# Designing a nanobody against a FeoC domain protein

The target is the transcriptional regulator HTH-type FeoC domain-containing protein from Sutterella sp. AM11-39.

Target sequence: MSLLMDIQDYLRRYGTATQPELAQQFRTTFEMVEMVAETLRTKGKVRFTKVLPACASGACSGSCAQTPKHDEGKRVPVRVYEWIGTKP

Starting nanobody, numbered sequentially: QVQLVESGGGSAQPGGSLRLSCAVSGSGFTLFTSGWFRQAPGKQRELVARINSQSGGINYADSVKGRFTISRDNGWNTVYLQSNSLKPEDSAVYYCNVRVLPAGGTVLTDYWGQGTQVTVSS

Here is the predicted structure of the unmutated complex.
């Protein structure tokens, strides 16, 4: 089975996933996930968004110190993919 | 962490209605999706309906389109499944599911309710 079909089936089933999540799930690189996701986006099946990882104190209690950061100390947005195809 | 409590299951006649509720509580996460899956004896768990809290996008399984409606309250504390025109084929254990991003995390995590039985008499 191809990585494209695996990621497509995963997104169809679960609705949304992050880039690190897909790389971990399918034992592949961020670059490969991005290539597959771009193919799905071009076909109108997936939408890309980015989210800053929440401080634990958003709508719920928590700590900003646990948020992933660059060397510059800025938070790194996490790439998120949403299934928007016609089949779940 | 995240806790889910389902309610509203039970018995119905064919053509009847049930409203399932899922109370979502806890701290330290950002909600991404909420939804309902179901599992009949001897079958795999299947998606029924889901709603994306970030985009508002909704998906239904083909078998329930036009009969079931997923919704939520303004605070995203409770997710509902209004199940109309019930058929014996809808009999299953219904599970509430949420996918959340834990604070400080980069991978979405699933949480599942305990399940609530829906039985539609034949």
């Amino acid at each position: 089975m191809s990585l494209l079909m695996d990621i497509q089936d995963y997104l169809r089933r679960y609705g949304t996933a992050t880039q690190p999540e897909l790389a971990q799930q399918f034992r592949t690189t961020f670059e490969m996930v991005e290539m597959v996701a771009e193919t799905l986006r071009t076909k109108g099946k997936v939408r890309f968004t980015k989210v800053l990882p929440a401080c634990a104190s958003g709508a719920c209690s928590g700590s900003c110190a646990q948020t992933p950061k660059h060397d510059e100390g800025k938070r790194v947005p996490v790439r998120v993919y949403e299934w928007i195809g016609t089949k779940p | 962490q995240v806790q889910l409590v389902e309610s509203g299951g039970g018995s119905a006649q064919p053509g009847g209605s049930l409203r399932l509720s899922c109370a979502v509580s806890g701290s330290g996460f950002t909600l991404f999706t909420s939804g309902w899956f179901r599992q009949a004896p001897g079958k795999q768990r299947e998606l029924v309906a889901r709603i994306n809290s970030q985009s508002g996008g909704i998906n239904y399984a083909d078998s329930v389109k036009g009969r079931f409606t997923i919704s939520r309250d303004n605070g995203w504390n409770t997710v509902y499944l209004q199940s109309n025109s019930l058929k014996p084929e809808d009999s299953a254990v219904y599970y509430c599911n949420v996918r959340v991003l834990p604070a400080g995390g980069t991978v979405l995590t699933d949480y599942w309710g305990q399940g609530t039985q829906v039985t539609v008499s034949s």

All structures and binding outcomes here are computer predictions, not measurements.

## Trial 1: T30S + L101A

The binder's Thr30 (CDR1) grazes target Ala54, and its Leu101 (CDR3) grazes target Val51. What do smaller side chains do?

Result: A large predicted loss, so the start remains the running best. The variant cannot be placed reliably, which such faint original contacts do not explain.

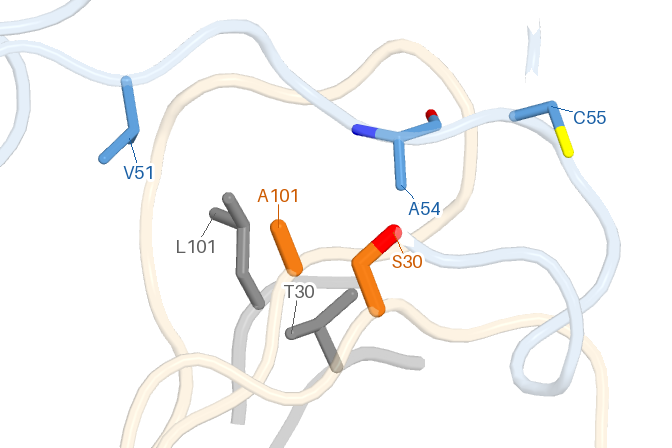
T30S + L101A near target Val51, Ala54 and Cys55, with old side chains gray, new ones orange and target residues blue. The close-ups each come from a single predicted structure, whose polar contacts are dashed; the description keeps to bonds found in a majority of the models.

## Trial 2: T30I + V107I

Binder Thr30 skims target Ala54, while Val107 (CDR3) rests on the target's helical Pro20 and Glu21. How does isoleucine fare at both positions?

Result: Computed binding goes up, and both mutations are kept. Ile30 meets target Ala56, and Ile107 extends to target Gln24. Added nonpolar contact at either site may be responsible.

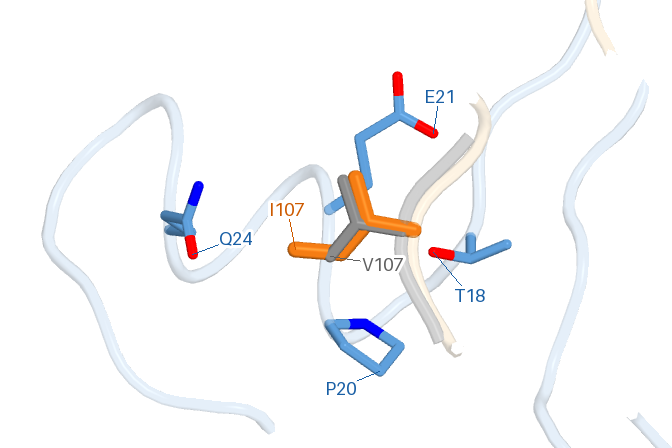
V107I beside target Thr18, Pro20, Glu21 and Gln24.

## Trial 3: P102L + T106I

In CDR3, Pro102 brushes target Ala56. Thr106 lies against target Pro20 and Val78, its backbone hydrogen-bonded to target Thr18. Do larger hydrophobic residues matter?

Result: Predicted binding is essentially unchanged, and neither is kept. Leu102 stays peripheral and Ile106 repeats threonine's contacts, suggesting that the hydroxyl is dispensable.

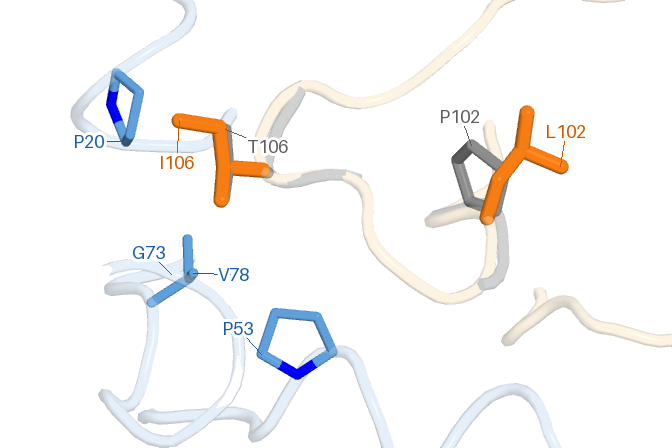
P102L + T106I with target Pro20, Pro53, Gly73 and Val78.

## Trial 4: F32Y + L108Y

Phe32 (CDR1) touches target Thr16, Val51 and Val80. Leu108 (CDR3) covers the target's Thr16–Thr18 strand, with a backbone hydrogen bond to target Glu21. What happens with tyrosines?

Result: The variant is a far poorer predicted binder and is dropped. No dependable pose emerges; either site may lack room for tyrosine.

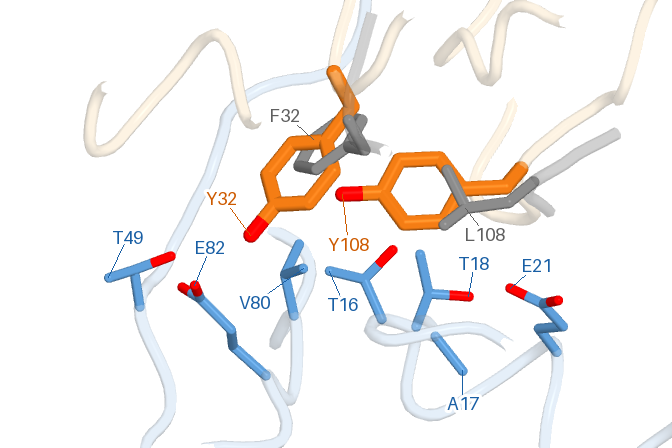
F32Y + L108Y with target Thr16, Ala17, Thr18, Glu21, Thr49, Val80 and Glu82.

## Trial 5: L101I + T106G

Binder Leu101 now leans on target Val51, and Thr106 contacts target Thr18, Pro20 and Val78. What follows from reshaping one side chain and removing the other?

Result: Computed binding falls sharply, and the running best stands. The pose is uncertain. Glycine may loosen CDR3, or isoleucine's branching may fit badly.

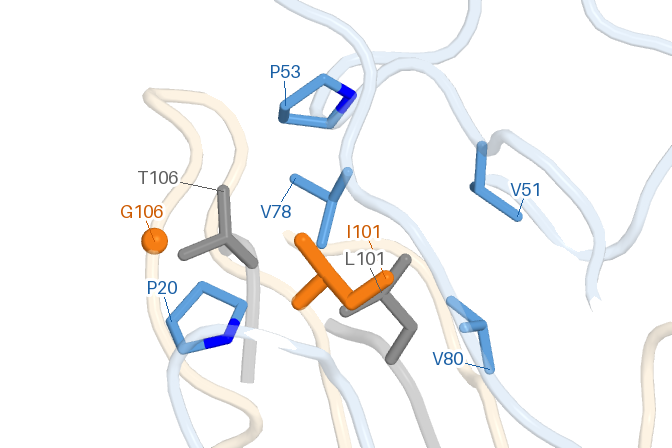
L101I + T106G with target Pro20, Val51, Pro53, Val78 and Val80.

## Trial 6: I30V + T33H

In CDR1, Ile30 touches target Ala56 and Thr33 touches target Thr16. How do valine and histidine compare?

Result: The pair is far inferior by the score and is discarded. Val30 has no stable target contact, while His33 hydrogen-bonds to the backbone of target Tyr14. Lost nonpolar packing may outweigh the new bond.

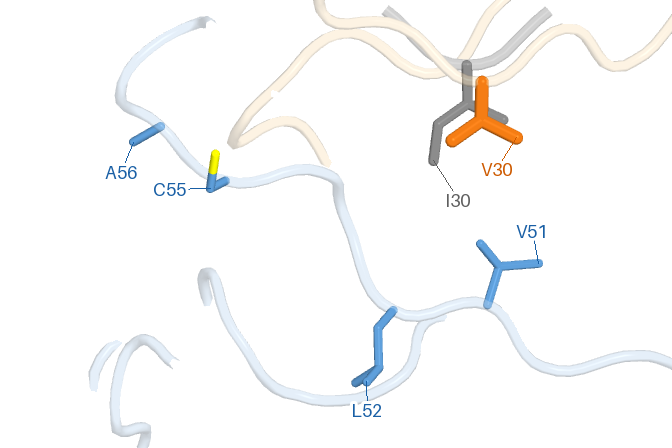
I30V near target Val51, Leu52, Cys55 and Ala56.

## Trial 7: I107G + L108M

Binder Ile107 sits against target Pro20, Glu21 and Gln24, and Leu108 spans target Thr16–Thr18. What do glycine and methionine change?

Result: Computed binding goes down, so neither stays. Met108 keeps leucine's contacts and adds target Val80, but Gly107 hardly reaches the target. Lost helix packing is a plausible cause.

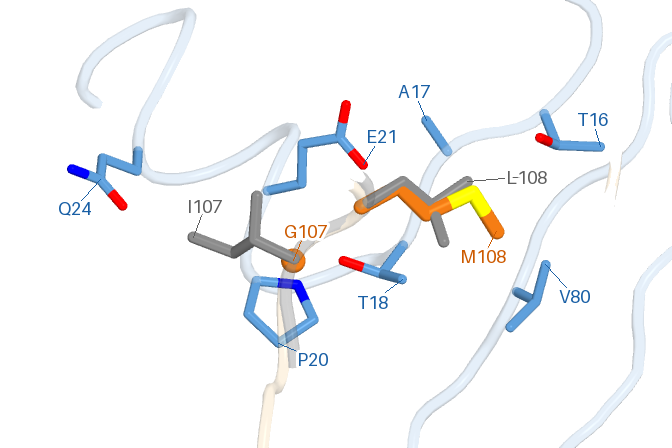
I107G + L108M with target Thr16, Ala17, Thr18, Pro20, Glu21, Gln24 and Val80.

## Trial 8: F32L + N52L

Binder Phe32 meets target Thr16, Val51 and Val80, while Asn52 (CDR2) lies against target Glu82. How does leucine do at each?

Result: A predicted gain makes this the running best. Binder Leu32 retains only target Val80, but binder Leu52 reaches target Gly15 as well as Glu82. Binder Ile30 and Gln54 now touch target Val51, so the benefit may come from a resettled interface.

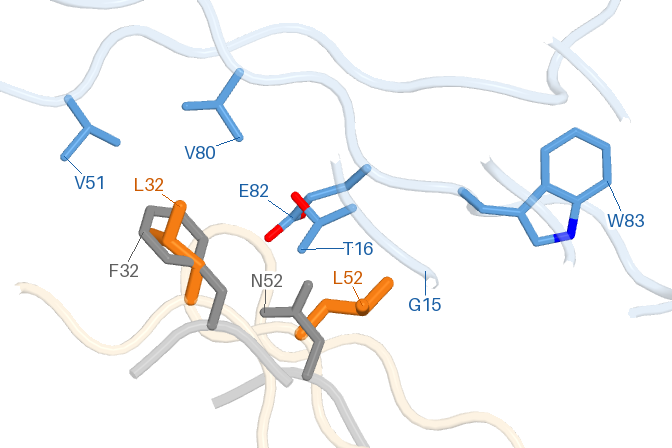
F32L + N52L with target Gly15, Thr16, Val51, Val80, Glu82 and Trp83.

## Trial 9: L52I + D110H

Binder Leu52 contacts target Gly15 and Glu82, and Asp110 (CDR3) just brushes target Tyr14. What is the effect of isoleucine and histidine?

Result: This is a poorer predicted binder, and it is set aside. Ile52 adds target Thr16 and His110 settles against Tyr14. However, binder Gln54 loses target Thr49 and Glu82, including a backbone hydrogen bond, which may cost more.

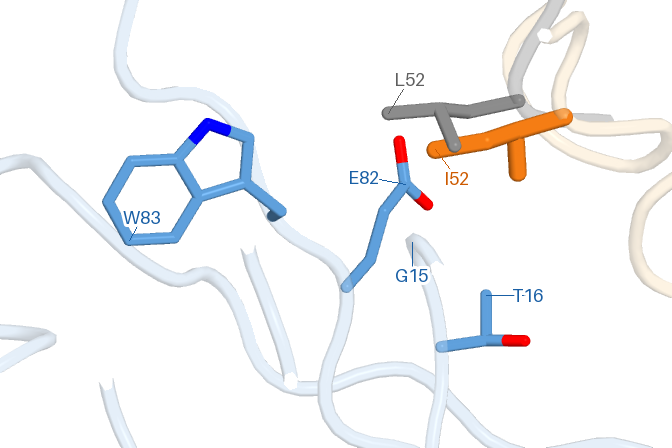
L52I with target Gly15, Thr16, Glu82 and Trp83.

## Trial 10: G105A + L108E

Gly105 (CDR3) skirts target Pro53 and Val78, while binder Leu108 rests on target Thr16–Thr18. What do an added methyl group and a negative charge do?

Result: The predicted loss is large, and both are dropped. Ala105 remains marginal. Glu108 hydrogen-bonds to target Thr18 but sits close to target Glu21, whose salt bridge with binder Arg99 disappears. Charge repulsion is a likely contributor.

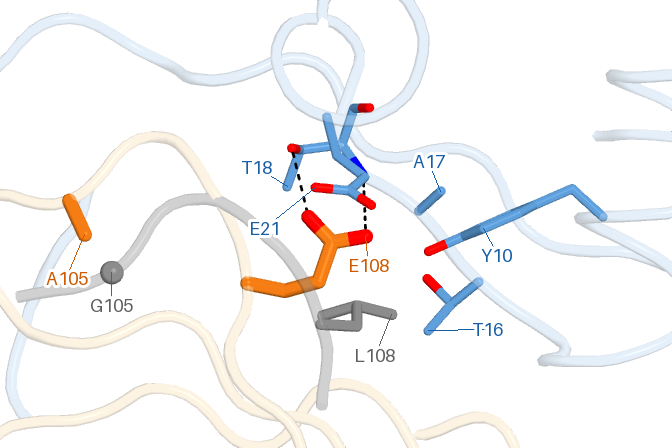
G105A + L108E with target Tyr10, Thr16, Ala17, Thr18 and Glu21.

## Trial 11: T33L + G57H

Binder Thr33 now only grazes target Tyr14 and Thr16, and Gly57 (CDR2) has no lasting contact. How do larger residues fare?

Result: The variant is superior by the score and becomes the running best. Leu33 covers target Gly15 and Thr16. His57 rests on target Ile84 and hydrogen-bonds to the backbone there and at Gly85. Both fill underused positions, so either could help.

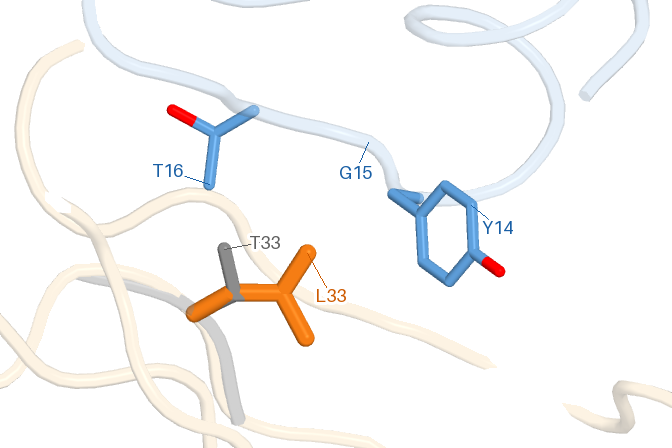
T33L beside target Tyr14, Gly15 and Thr16.

## Trial 12: Q54N + T106I

Gln54 (CDR2) touches target Thr49, Val51 and Glu82, with a backbone hydrogen bond to the last. Binder Thr106 contacts target Thr18 and Pro20. What do a shorter amide and isoleucine change?

Result: Computed binding holds about level, and the running best stays. Asn54 gives up Val51, while Ile106 picks up target Val78. Both backbone bonds survive, perhaps explaining the tolerance.

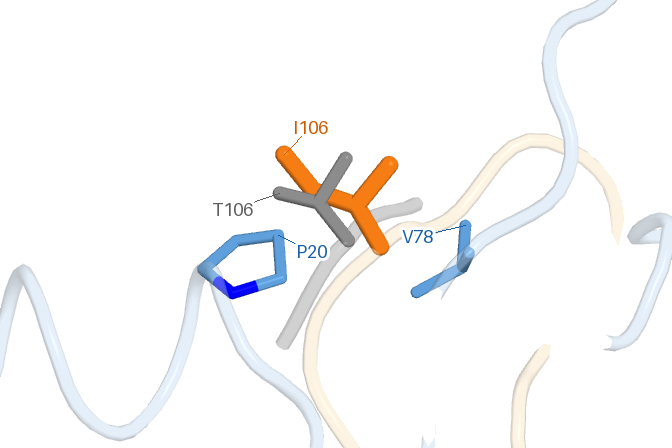
T106I beside target Pro20 and Val78.

## Trial 13: I30S + R50W

Binder Ile30 touches target Val51, and Arg50 (CDR2) hydrogen-bonds to the backbone of target Arg12 and Arg13. How do serine and tryptophan compare?

Result: A predicted loss; neither is adopted. Ser30 bonds to the backbone of target Leu52, and Trp50 lies across target Arg13–Gly15 without arginine's hydrogen bonds. Those bonds, or isoleucine's packing, may be worth more than their replacements.

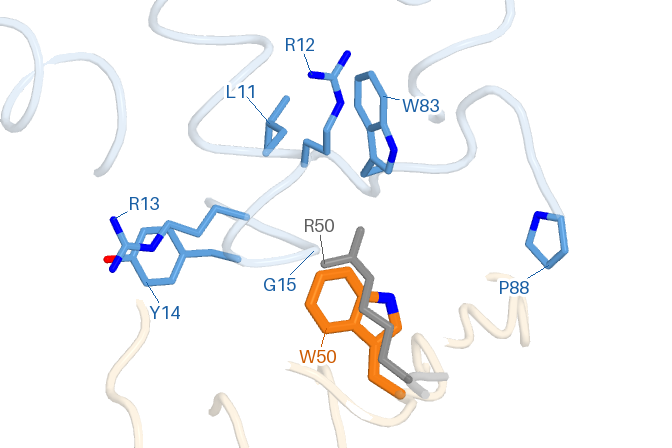
R50W with target Leu11–Gly15, Trp83 and Pro88.

## Trial 14: L101V + P102L

Binder Leu101 now nestles among target Val51, Pro53 and Val78, while Pro102 skims Pro53. What happens when one shrinks and the other grows?

Result: The pair is inferior by the score and is not kept. Val101 retains only Pro53, and binder Gly104 loses its backbone bond to target Ala54. Since Leu102 remains peripheral and was tolerated in trial 3, the shorter valine is the likelier cause.

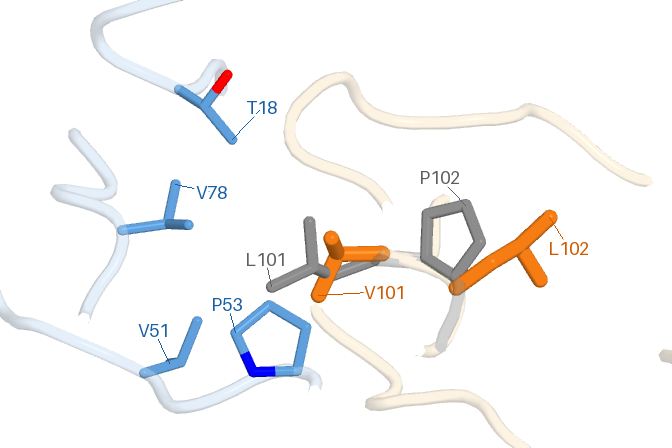
L101V + P102L with target Thr18, Val51, Pro53 and Val78.

## Trial 15: L33T + L108M

Binder Leu33 covers target Gly15 and Thr16. Leu108 lines target Thr16–Thr18 and bonds through its backbone to target Glu21. What do threonine and methionine do?

Result: Computed binding drops, leaving the running best in place. Thr33 trades packing for a hydrogen bond to Thr16, while Met108 lacks the Glu21 bond. Either change could be responsible.

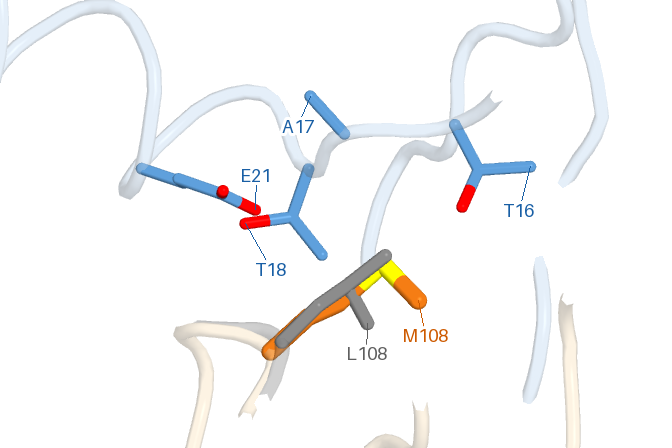
L108M with target Thr16, Ala17, Thr18 and Glu21.

## Trial 16: R50W + R99V

Binder Arg50 bonds to the backbone of target Arg12 and Arg13. Arg99 (CDR3) touches target Tyr14, bonds to target Thr16's backbone and forms a salt bridge with target Glu21. What if both become hydrophobic?

Result: A much poorer predicted binder emerges and is dropped. It has no reliable pose, probably because neither replacement can reproduce arginine's polar links.

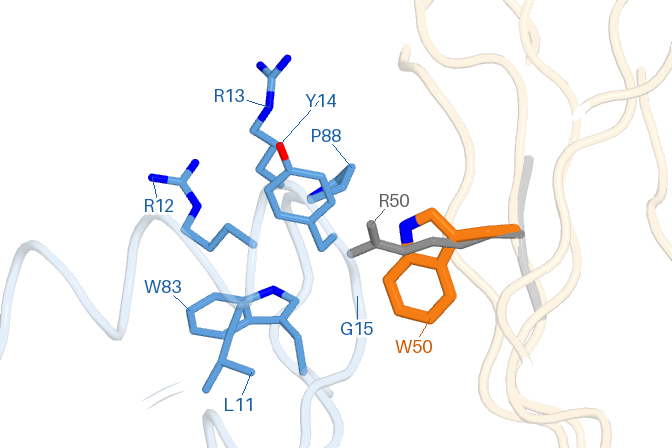
R50W, laid onto the earlier design's pose, with target Leu11–Gly15, Trp83 and Pro88.

## Trial 17: I107L + L108K

Binder Ile107 rests on target Pro20 and Glu21, and Leu108 on target Thr16–Thr18. How do an isomer and a positive charge fare?

Result: Computed binding goes down steeply, and neither is kept. Leu107 preserves isoleucine's contacts. Lys108 forms a salt bridge with Glu21 but loses the backbone bond to it and leaves Ala17 and Thr18. Opposite charge apparently cannot replace leucine's fit.

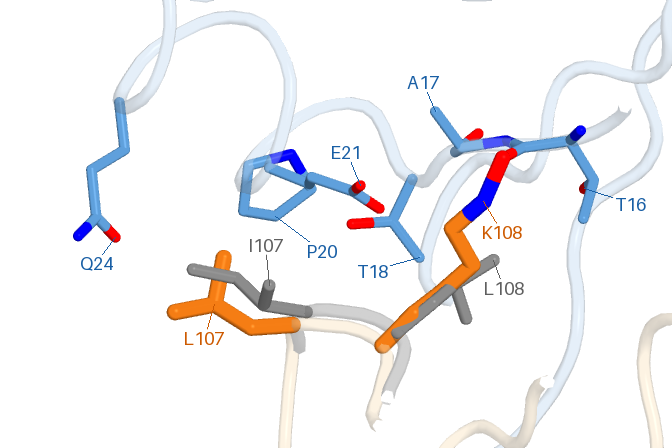
I107L + L108K with target Thr16, Ala17, Thr18, Pro20, Glu21 and Gln24.

## The final design

The overall best comes from trial 11 and carries T30I + F32L + T33L + N52L + G57H + V107I. It is a far better predicted binder than the start, with a confidently modelled interface.

Final sequence: QVQLVESGGGSAQPGGSLRLSCAVSGSGFILLLSGWFRQAPGKQRELVARILSQSGHINYADSVKGRFTISRDNGWNTVYLQSNSLKPEDSAVYYCNVRVLPAGGTILTDYWGQGTQVTVSS

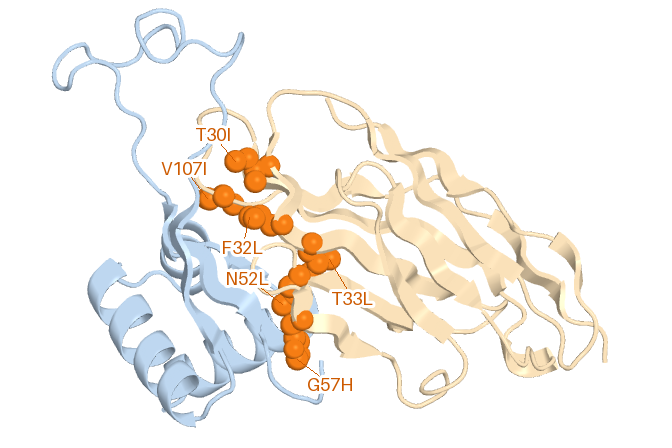
The final complex, target pale blue and binder pale orange, with side chains that differ from the start as orange spheres.

## What this target wants

Mutations came in pairs, so individual preferences are inferences.

In CDR3, the predictions favor Leu108 on the target's Thr16–Thr18 strand, Ile107 against target Pro20 and Glu21, and Leu101 among target Val51, Pro53 and Val78. Binder position 106 accepts threonine or isoleucine.

In CDR1, they favor aliphatic side chains: Ile30 at target Val51, Leu32 at target Val80 and Leu33 over target Gly15 and Thr16. In CDR2, they favor Leu52 against target Gly15, Glu82 and Trp83, with glutamine or asparagine at 54.

The favored polar anchors are binder Arg99, paired with target Glu21, and binder Arg50 and His57, which bond to the target's backbone.

The predictions argue against replacing those arginines with hydrophobic residues, shrinking binder positions 30, 101 or 107, and putting glycine at 106. Every variant that replaces Leu108 is a poorer predicted binder, especially with tyrosine or either charge.